# Side-chain swaps in a minibinder for a pentatricopeptide repeat protein

A tyrosine stood out on this target, an aromatic ring with a polar tip in a helical surface rich in leucines and serines. The target was a pentatricopeptide repeat-containing protein from Forsythieae, possibly just one domain of it, and its partner was a 63-residue minibinder. Every structure and binding effect we will discuss was predicted by computation, and none was measured.

Target sequence: MTEKGIVPDIITNNSLIQGFCKKGKIPEGTCLLDQLLKEGLQPLTALYTVLIEKLCEAGNVGEAKAFWKDMVDRGVEPAVSAYDSMILGLSEQGNVAAGMQWLARKCCLRASSNYSRRLLRDSFDVYLMLIC

Starting binder: LIFFLNSDDPEIRMNAKLFLRLLKKYVKQKGGKVSPSKIYEMIHQFSKILYILYIEKEKEKEQ

Predicted complex (target, then binder):
Amino acid sequence: MTEKGIVPDIITNNSLIQGFCKKGKIPEGTCLLDQLLKEGLQPLTALYTVLIEKLCEAGNVGEAKAFWKDMVDRGVEPAVSAYDSMILGLSEQGNVAAGMQWLARKCCLRASSNYSRRLLRDSFDVYLMLIC
Amino acid sequence: LIFFLNSDDPEIRMNAKLFLRLLKKYVKQKGGKVSPSKIYEMIHQFSKILYILYIEKEKEKEQ
Repeated sequence: MTEKGIVPDIITNNSLIQGFCKKGKIPEGTCLLDQLLKEGLQPLTALYTVLIEKLCEAGNVGEAKAFWKDMVDRGVEPAVSAYDSMILGLSEQGNVAAGMQWLARKCCLRASSNYSRRLLRDSFDVYLMLIC
Repeated sequence: LIFFLNSDDPEIRMNAKLFLRLLKKYVKQKGGKVSPSKIYEMIHQFSKILYILYIEKEKEKEQ
């Protein structure tokens, strides 16, 4: 029987990074996240969510987008609250068009079937063209 | 869009409300330079997105 390597170090690292982010020590949290990623570990969705929330609250939406891209590139499914943080952060900075694009992405990614995703992509593409 | 604003599903309802709020800000920021037909098409396309999500959720309930 193969023991699943549950990684207390991953959970511990996620908790530590979340703690740094909640205390406003964002550079320390991002540094640890980068190190965790270089070691091939996959961060939990909750870690990305907290980091994105805090960055958006601080007005650092560009940095939040970078971590969002990293989350998606690694196959970590974004939480709804992370989408909402990005949408609201973009709107508060005055980039309402980007916020509307992110709202559509949130709705499209919530679809579970490949058929529904294909239908959504057509409407999504037209919608993006209208906003741009 | 009005149908989704009154949806029993809290996710659908909240997405519709957020879209409307953002759309109002978008039109205000454009200072009236966005044509009514473009606004209608934006609503139409987002309503199609919400409709597909609504149908997906209804299928989940039947299973």

That tyrosine was the target's Tyr127, and the binder lay across the surrounding surface with its second and third helices. A script chose the swaps, and each mutant was compared with the template, meaning the best design up to that point. Swapped residues always belong to the binder.

## Arg21Glu

Arg21Glu scored level with the starting design, which remained the template. On the binder's second helix, the arginine had only grazed the target's Leu88, and the glutamate found no steady partner. Binder Glu56 also lost its packing on target Ser112. Reversing the charge probably mattered little because this side chain had been so loosely engaged.

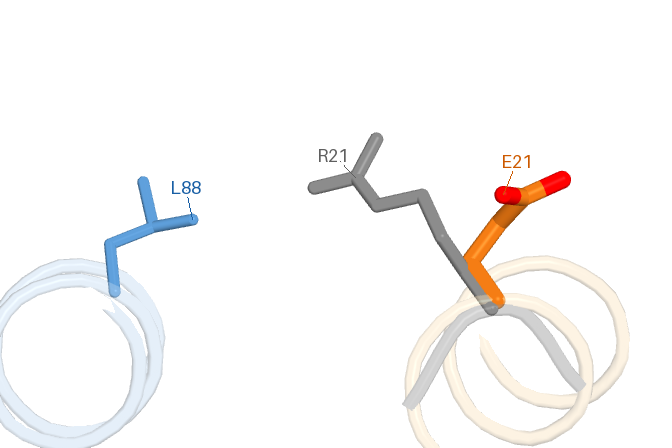
Arg21Glu beside target Leu88, with the old side chain in gray, the new one in orange and target residues in blue. In every panel, a dashed line is a polar contact in that particular model; the text counts only contacts that most of the models share.

## Phe19Leu

Phe19Leu was expected to enhance affinity, and it became the template. The phenylalanine, on the second helix, had rested against the target's Met100, Leu103 and Tyr127. Leucine kept Met100 and Leu103 but let go of the tyrosine.

Now look along the helix. Binder Met14 gained contact with target Asp84, and binder Leu18 and Arg21 settled against target Leu88. In exchange, binder Asn15 left target Cys107, binder Leu23 left target Met100, and binder Lys25 lost its hydrogen bond to target Ser91. A smaller hydrophobic side chain may have let the helix seat itself more comfortably.

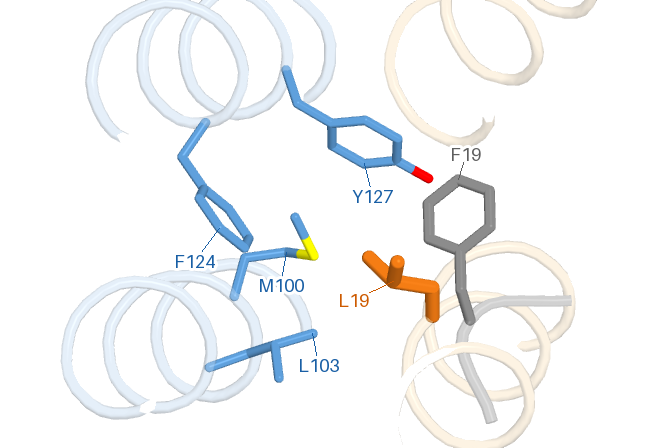
Phe19Leu with target Met100, Leu103, Phe124 and Tyr127.

## Met42Ala

By the model, Met42Ala was less likely to bind, so the template stayed. From the third helix, methionine had reached the target's Tyr127 and Leu130, whereas alanine touched only Tyr127. Binder Phe46 picked up target Met100 and Tyr127, and binder Ile49 picked up target Leu120, while contacts between binder Glu11 and target Arg110 and between binder Gln45 and target Tyr127 were lost. A methyl group presumably could not fill the space that methionine had occupied.

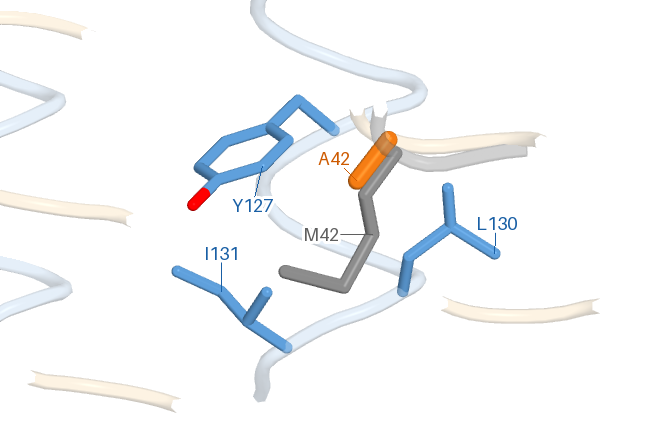
Met42Ala with target Tyr127, Leu130 and Ile131.

## Lys38Leu

Lys38Leu left predicted affinity about where it was and was not kept. This third-helix lysine had both leaned on the target's Leu130 and hydrogen-bonded to its backbone. Leucine preserved the nonpolar contact alone. The bond may have been worth little, as often happens where water competes for the same groups.

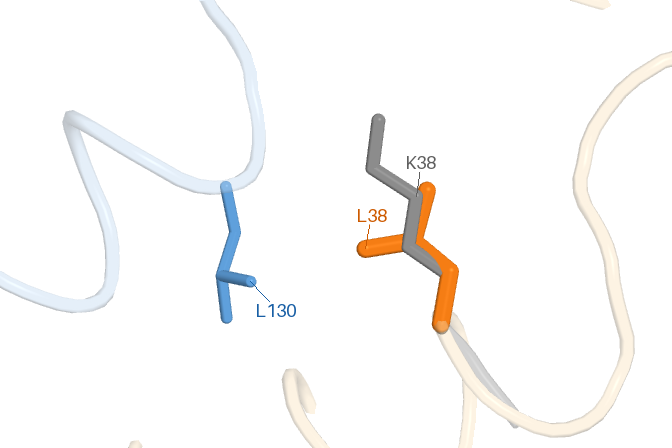
Lys38Leu beside target Leu130.

## Glu56Gln

The score barely distinguished Glu56Gln from the template, which we retained. Near the end of the third helix, the glutamate had hydrogen-bonded to the target's Ser112 and Ser116 side chains and to the backbone of Ser112 and Ser113. Glutamine kept the bonds to Ser112 and the packing on Ala111, dropped Ser113 and Ser116, and reached the backbone of target Arg110. Apparently this loop could be served by a neutral hydrogen-bonding group as well as by a charged one.

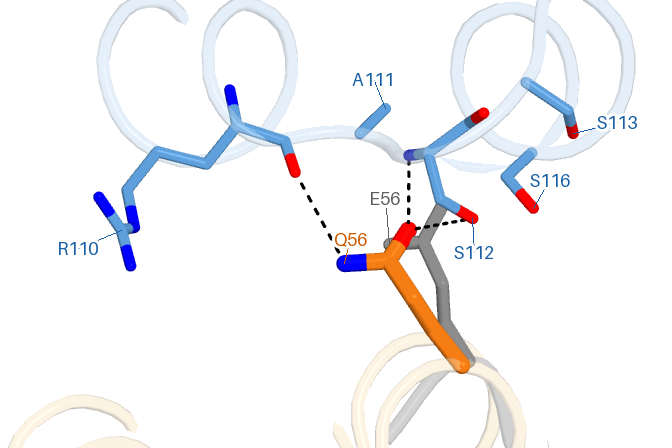
Glu56Gln with target Arg110, Ala111, Ser112, Ser113 and Ser116.

## Leu53Met

With Leu53Met, the model saw little change in the likelihood of binding, and the template stood. Leucine, on the third helix, had touched the target's Cys107 and Leu120, and methionine held only Cys107. A flexible hydrophobic chain of similar volume seemed an adequate substitute.

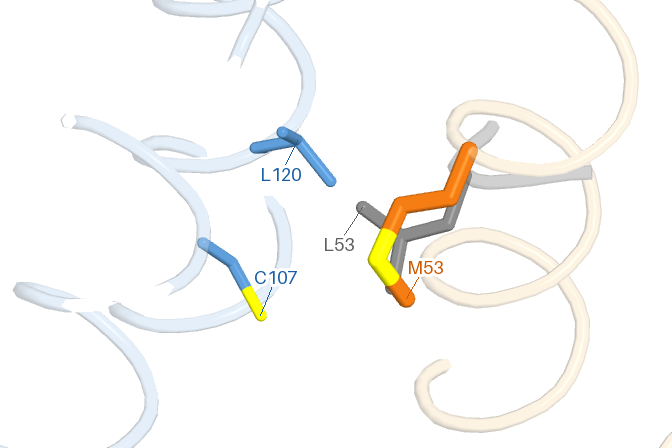
Leu53Met with target Cys107 and Leu120.

## Leu23Lys

Leu23Lys scored above the template and was carried forward alongside Phe19Leu. Both the old and the new side chain on the second helix merely brushed the target's Tyr127, so the contacts did not explain the gain. One possibility is that a position left fairly exposed was better suited to a charged residue.

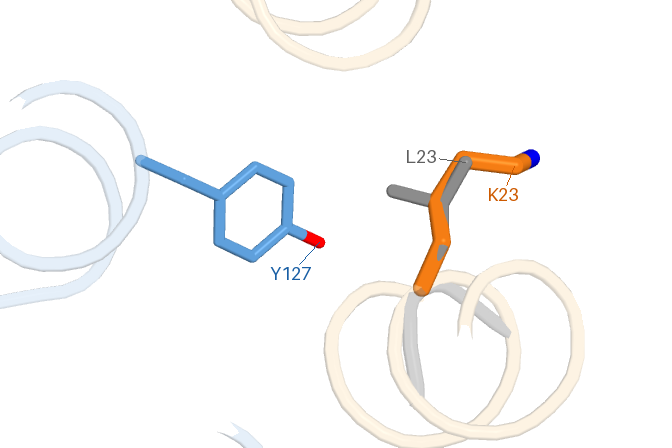
Leu23Lys near target Tyr127.

## Ile52Asn

Ile52Asn was expected to reduce affinity sharply and was discarded. The third-helix isoleucine had nestled against the target's Ser116, Leu119 and Leu120, while asparagine only skimmed Leu119, Leu120 and Ser123. Binder Glu56 lost its packing on target Ser116 too. Farther away, binder Tyr26 gained a hydrogen bond to the backbone of target Ile131, and binder Gln45 met target Leu130, but these did not compensate. A polar amide was probably a poor match for a patch built from leucines.

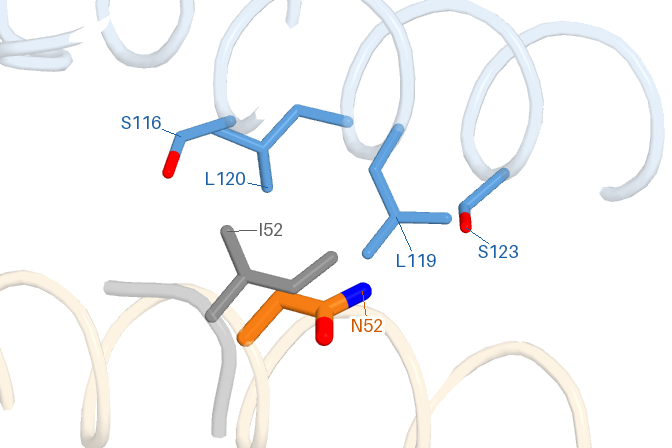
Ile52Asn with target Ser116, Leu119, Leu120 and Ser123.

## Asn15Phe

Asn15Phe fell far below the template in score and went no further. The asparagine, on the second helix, had hydrogen-bonded to the target's Lys106. The phenylalanine could not be placed reliably, so we cannot say what it touched. The ring could not replace that bond and may also have been too bulky, but this mutant did not separate those causes.

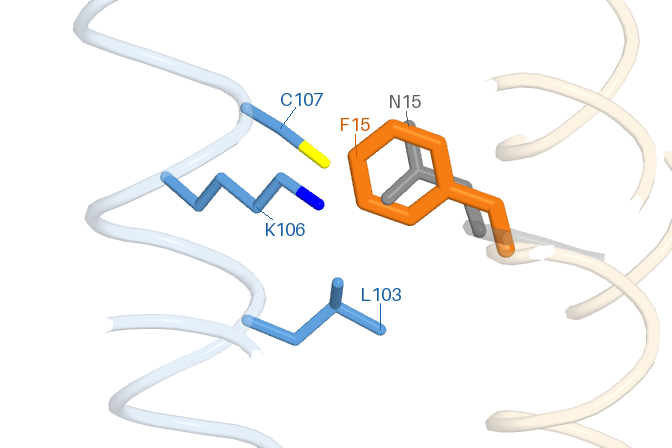
Asn15Phe with target Leu103, Lys106 and Cys107.

## Ile52Phe

Ile52Phe was much less likely to bind, by the model, and isoleucine stayed. The ring still met the target's Leu119 and Leu120, but it lost the contact isoleucine had made with Ser116. Recall that asparagine had lost that contact as well. Together, these mutants suggested that hydrophobicity alone was insufficient here, and that the compact, branched shape of isoleucine also counted.

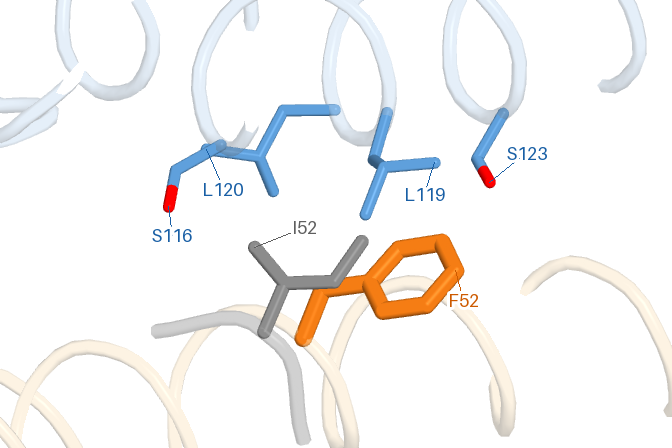
Ile52Phe with target Ser116, Leu119, Leu120 and Ser123.

## Leu53Val

Leu53Val was inferior by the score, leaving the template unchanged. Valine kept the target's Cys107 and lost Leu120. Methionine had done the same without penalty, so the missing contact could not be the whole explanation. Valine is shorter than either leucine or methionine, and it branches at the beta carbon, which helices tend to dislike. Either feature could have been responsible.

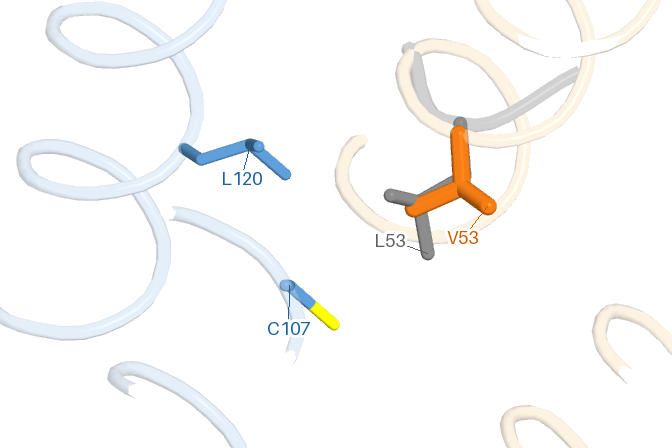
Leu53Val with target Cys107 and Leu120.

## Met42Ile

A large drop in affinity was predicted for Met42Ile, and it was set aside. In the current template, methionine packed on the target's Tyr127, and isoleucine did likewise. The visible losses came farther along the third helix, where binder Ile52 and Glu56 both gave up their packing on target Ser116. Perhaps branching close to the backbone disturbed how the whole helix lay.

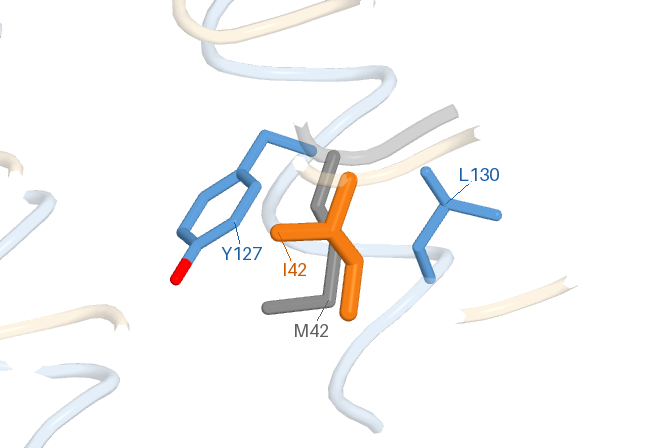
Met42Ile with target Tyr127 and Leu130.

## Met42Glu

Met42Glu scored far below the template, so methionine stayed. Glutamate kept the target's Tyr127 and even added Leu130, while binder Gln29 lost its packing on target Gly94. Placing a carboxylate against those largely nonpolar side chains probably carried a cost in lost hydration. Taken with alanine and isoleucine, this pointed to a position that preferred a long, unbranched, uncharged side chain.

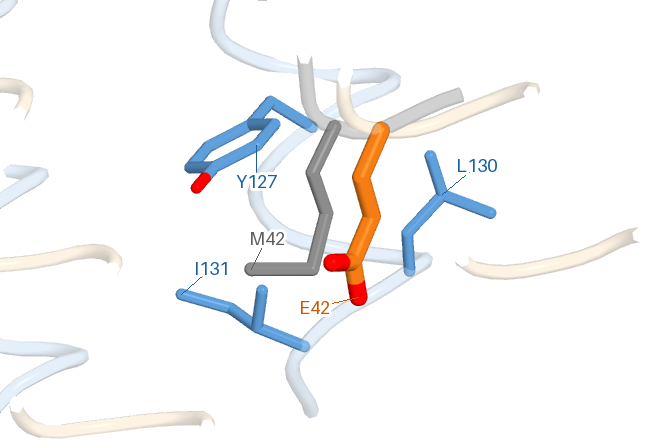
Met42Glu with target Tyr127, Leu130 and Ile131.

## Tyr26Gln

The model judged Tyr26Gln less likely to bind, and it was not adopted. The second-helix tyrosine had spanned the target's Val96 and Ile131, but glutamine reached only Val96. Binder Lys25 traded target Gly94 and Val96 for a salt bridge with target Glu92, binder Val34 met target Ala97, and binder Leu19 lost target Leu103. The new salt bridge apparently did not make up for a broad ring joining separate hydrophobic parts of the site.

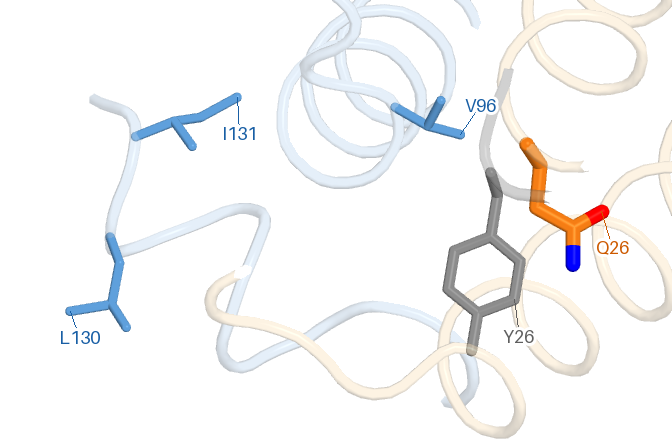
Tyr26Gln with target Val96, Leu130 and Ile131.

## Gln45Trp

Gln45Trp was expected to reduce affinity, so we kept the template. Glutamine, on the third helix, had hydrogen-bonded to the target's Ser123 while lying against Val126 and Tyr127. Tryptophan pressed on Ser123 and Val126, without the hydrogen bond or the tyrosine contact. This partly polar spot seemed to suit a slender amide better than a large ring.

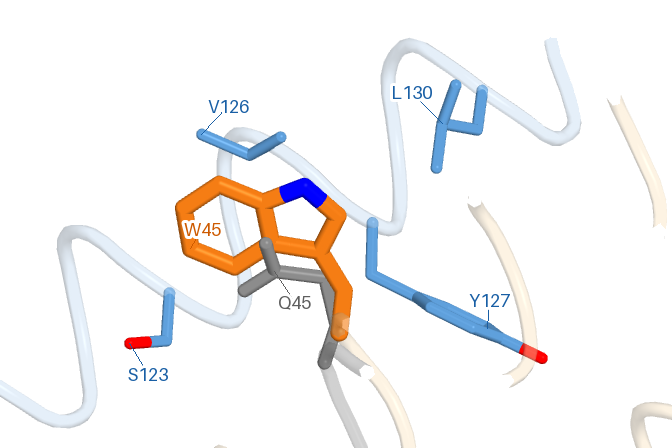
Gln45Trp with target Ser123, Val126, Tyr127 and Leu130.

## Phe46Arg

Phe46Arg was superior by the score and became the template. On the third helix, phenylalanine had packed on the target's Tyr127, which arginine hardly touched, so the contacts offered no clear reason for the gain. In the starting design this ring had also met target Leu103, Ala104 and Cys107, and it may have become dispensable once those contacts were gone.

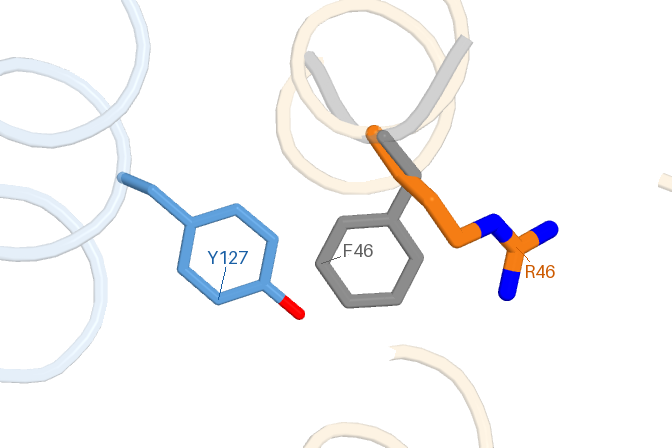
Phe46Arg near target Tyr127.

## The resulting design

The best design overall was Phe19Leu+Leu23Lys+Phe46Arg. It scored far above the starting binder, and its interface was modelled with confidence.

Final binder: LIFFLNSDDPEIRMNAKLLLRLKKKYVKQKGGKVSPSKIYEMIHQRSKILYILYIEKEKEKEQ

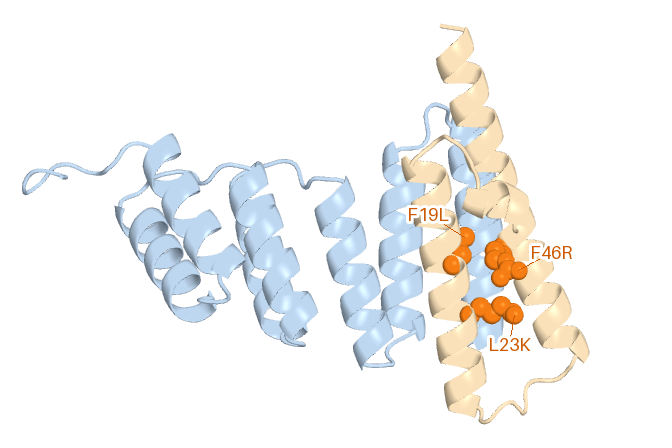
The whole final complex, with the target in pale blue, the binder in pale orange and the side chains that differ from the start as orange spheres.

## What this target wants from a binder

The predictions favored hydrophobic side chains of well-matched shape. On the binder's third helix, that meant Ile52 against target Ser116, Leu119 and Leu120, Met42 against target Tyr127 and Leu130, and leucine or methionine at 53 beside target Cys107. On the second helix, it meant Leu19 on target Met100 and Leu103, and Tyr26 across target Val96 and Ile131. Binder Leu18, Leu22 and Ile49 added packing but were never varied.

Among polar contacts, the model preferred the amides of binder Asn15 and Gln45, hydrogen-bonded to target Lys106 and Ser123, over aromatic replacements. Binder positions 21, 38 and 56 tolerated the swaps tried. Lysine at 23 and arginine at 46 were favored over hydrophobic residues, although neither formed a firm contact.

The predictions argued against large rings at 15, 19, 45 and 52, the polar replacements tried at 26, 42 and 52, beta-branching at 42 and 53, and trimming 42 to alanine. Around the target's Tyr127, they rewarded the fit of a side chain more than the mere fact of touching the ring.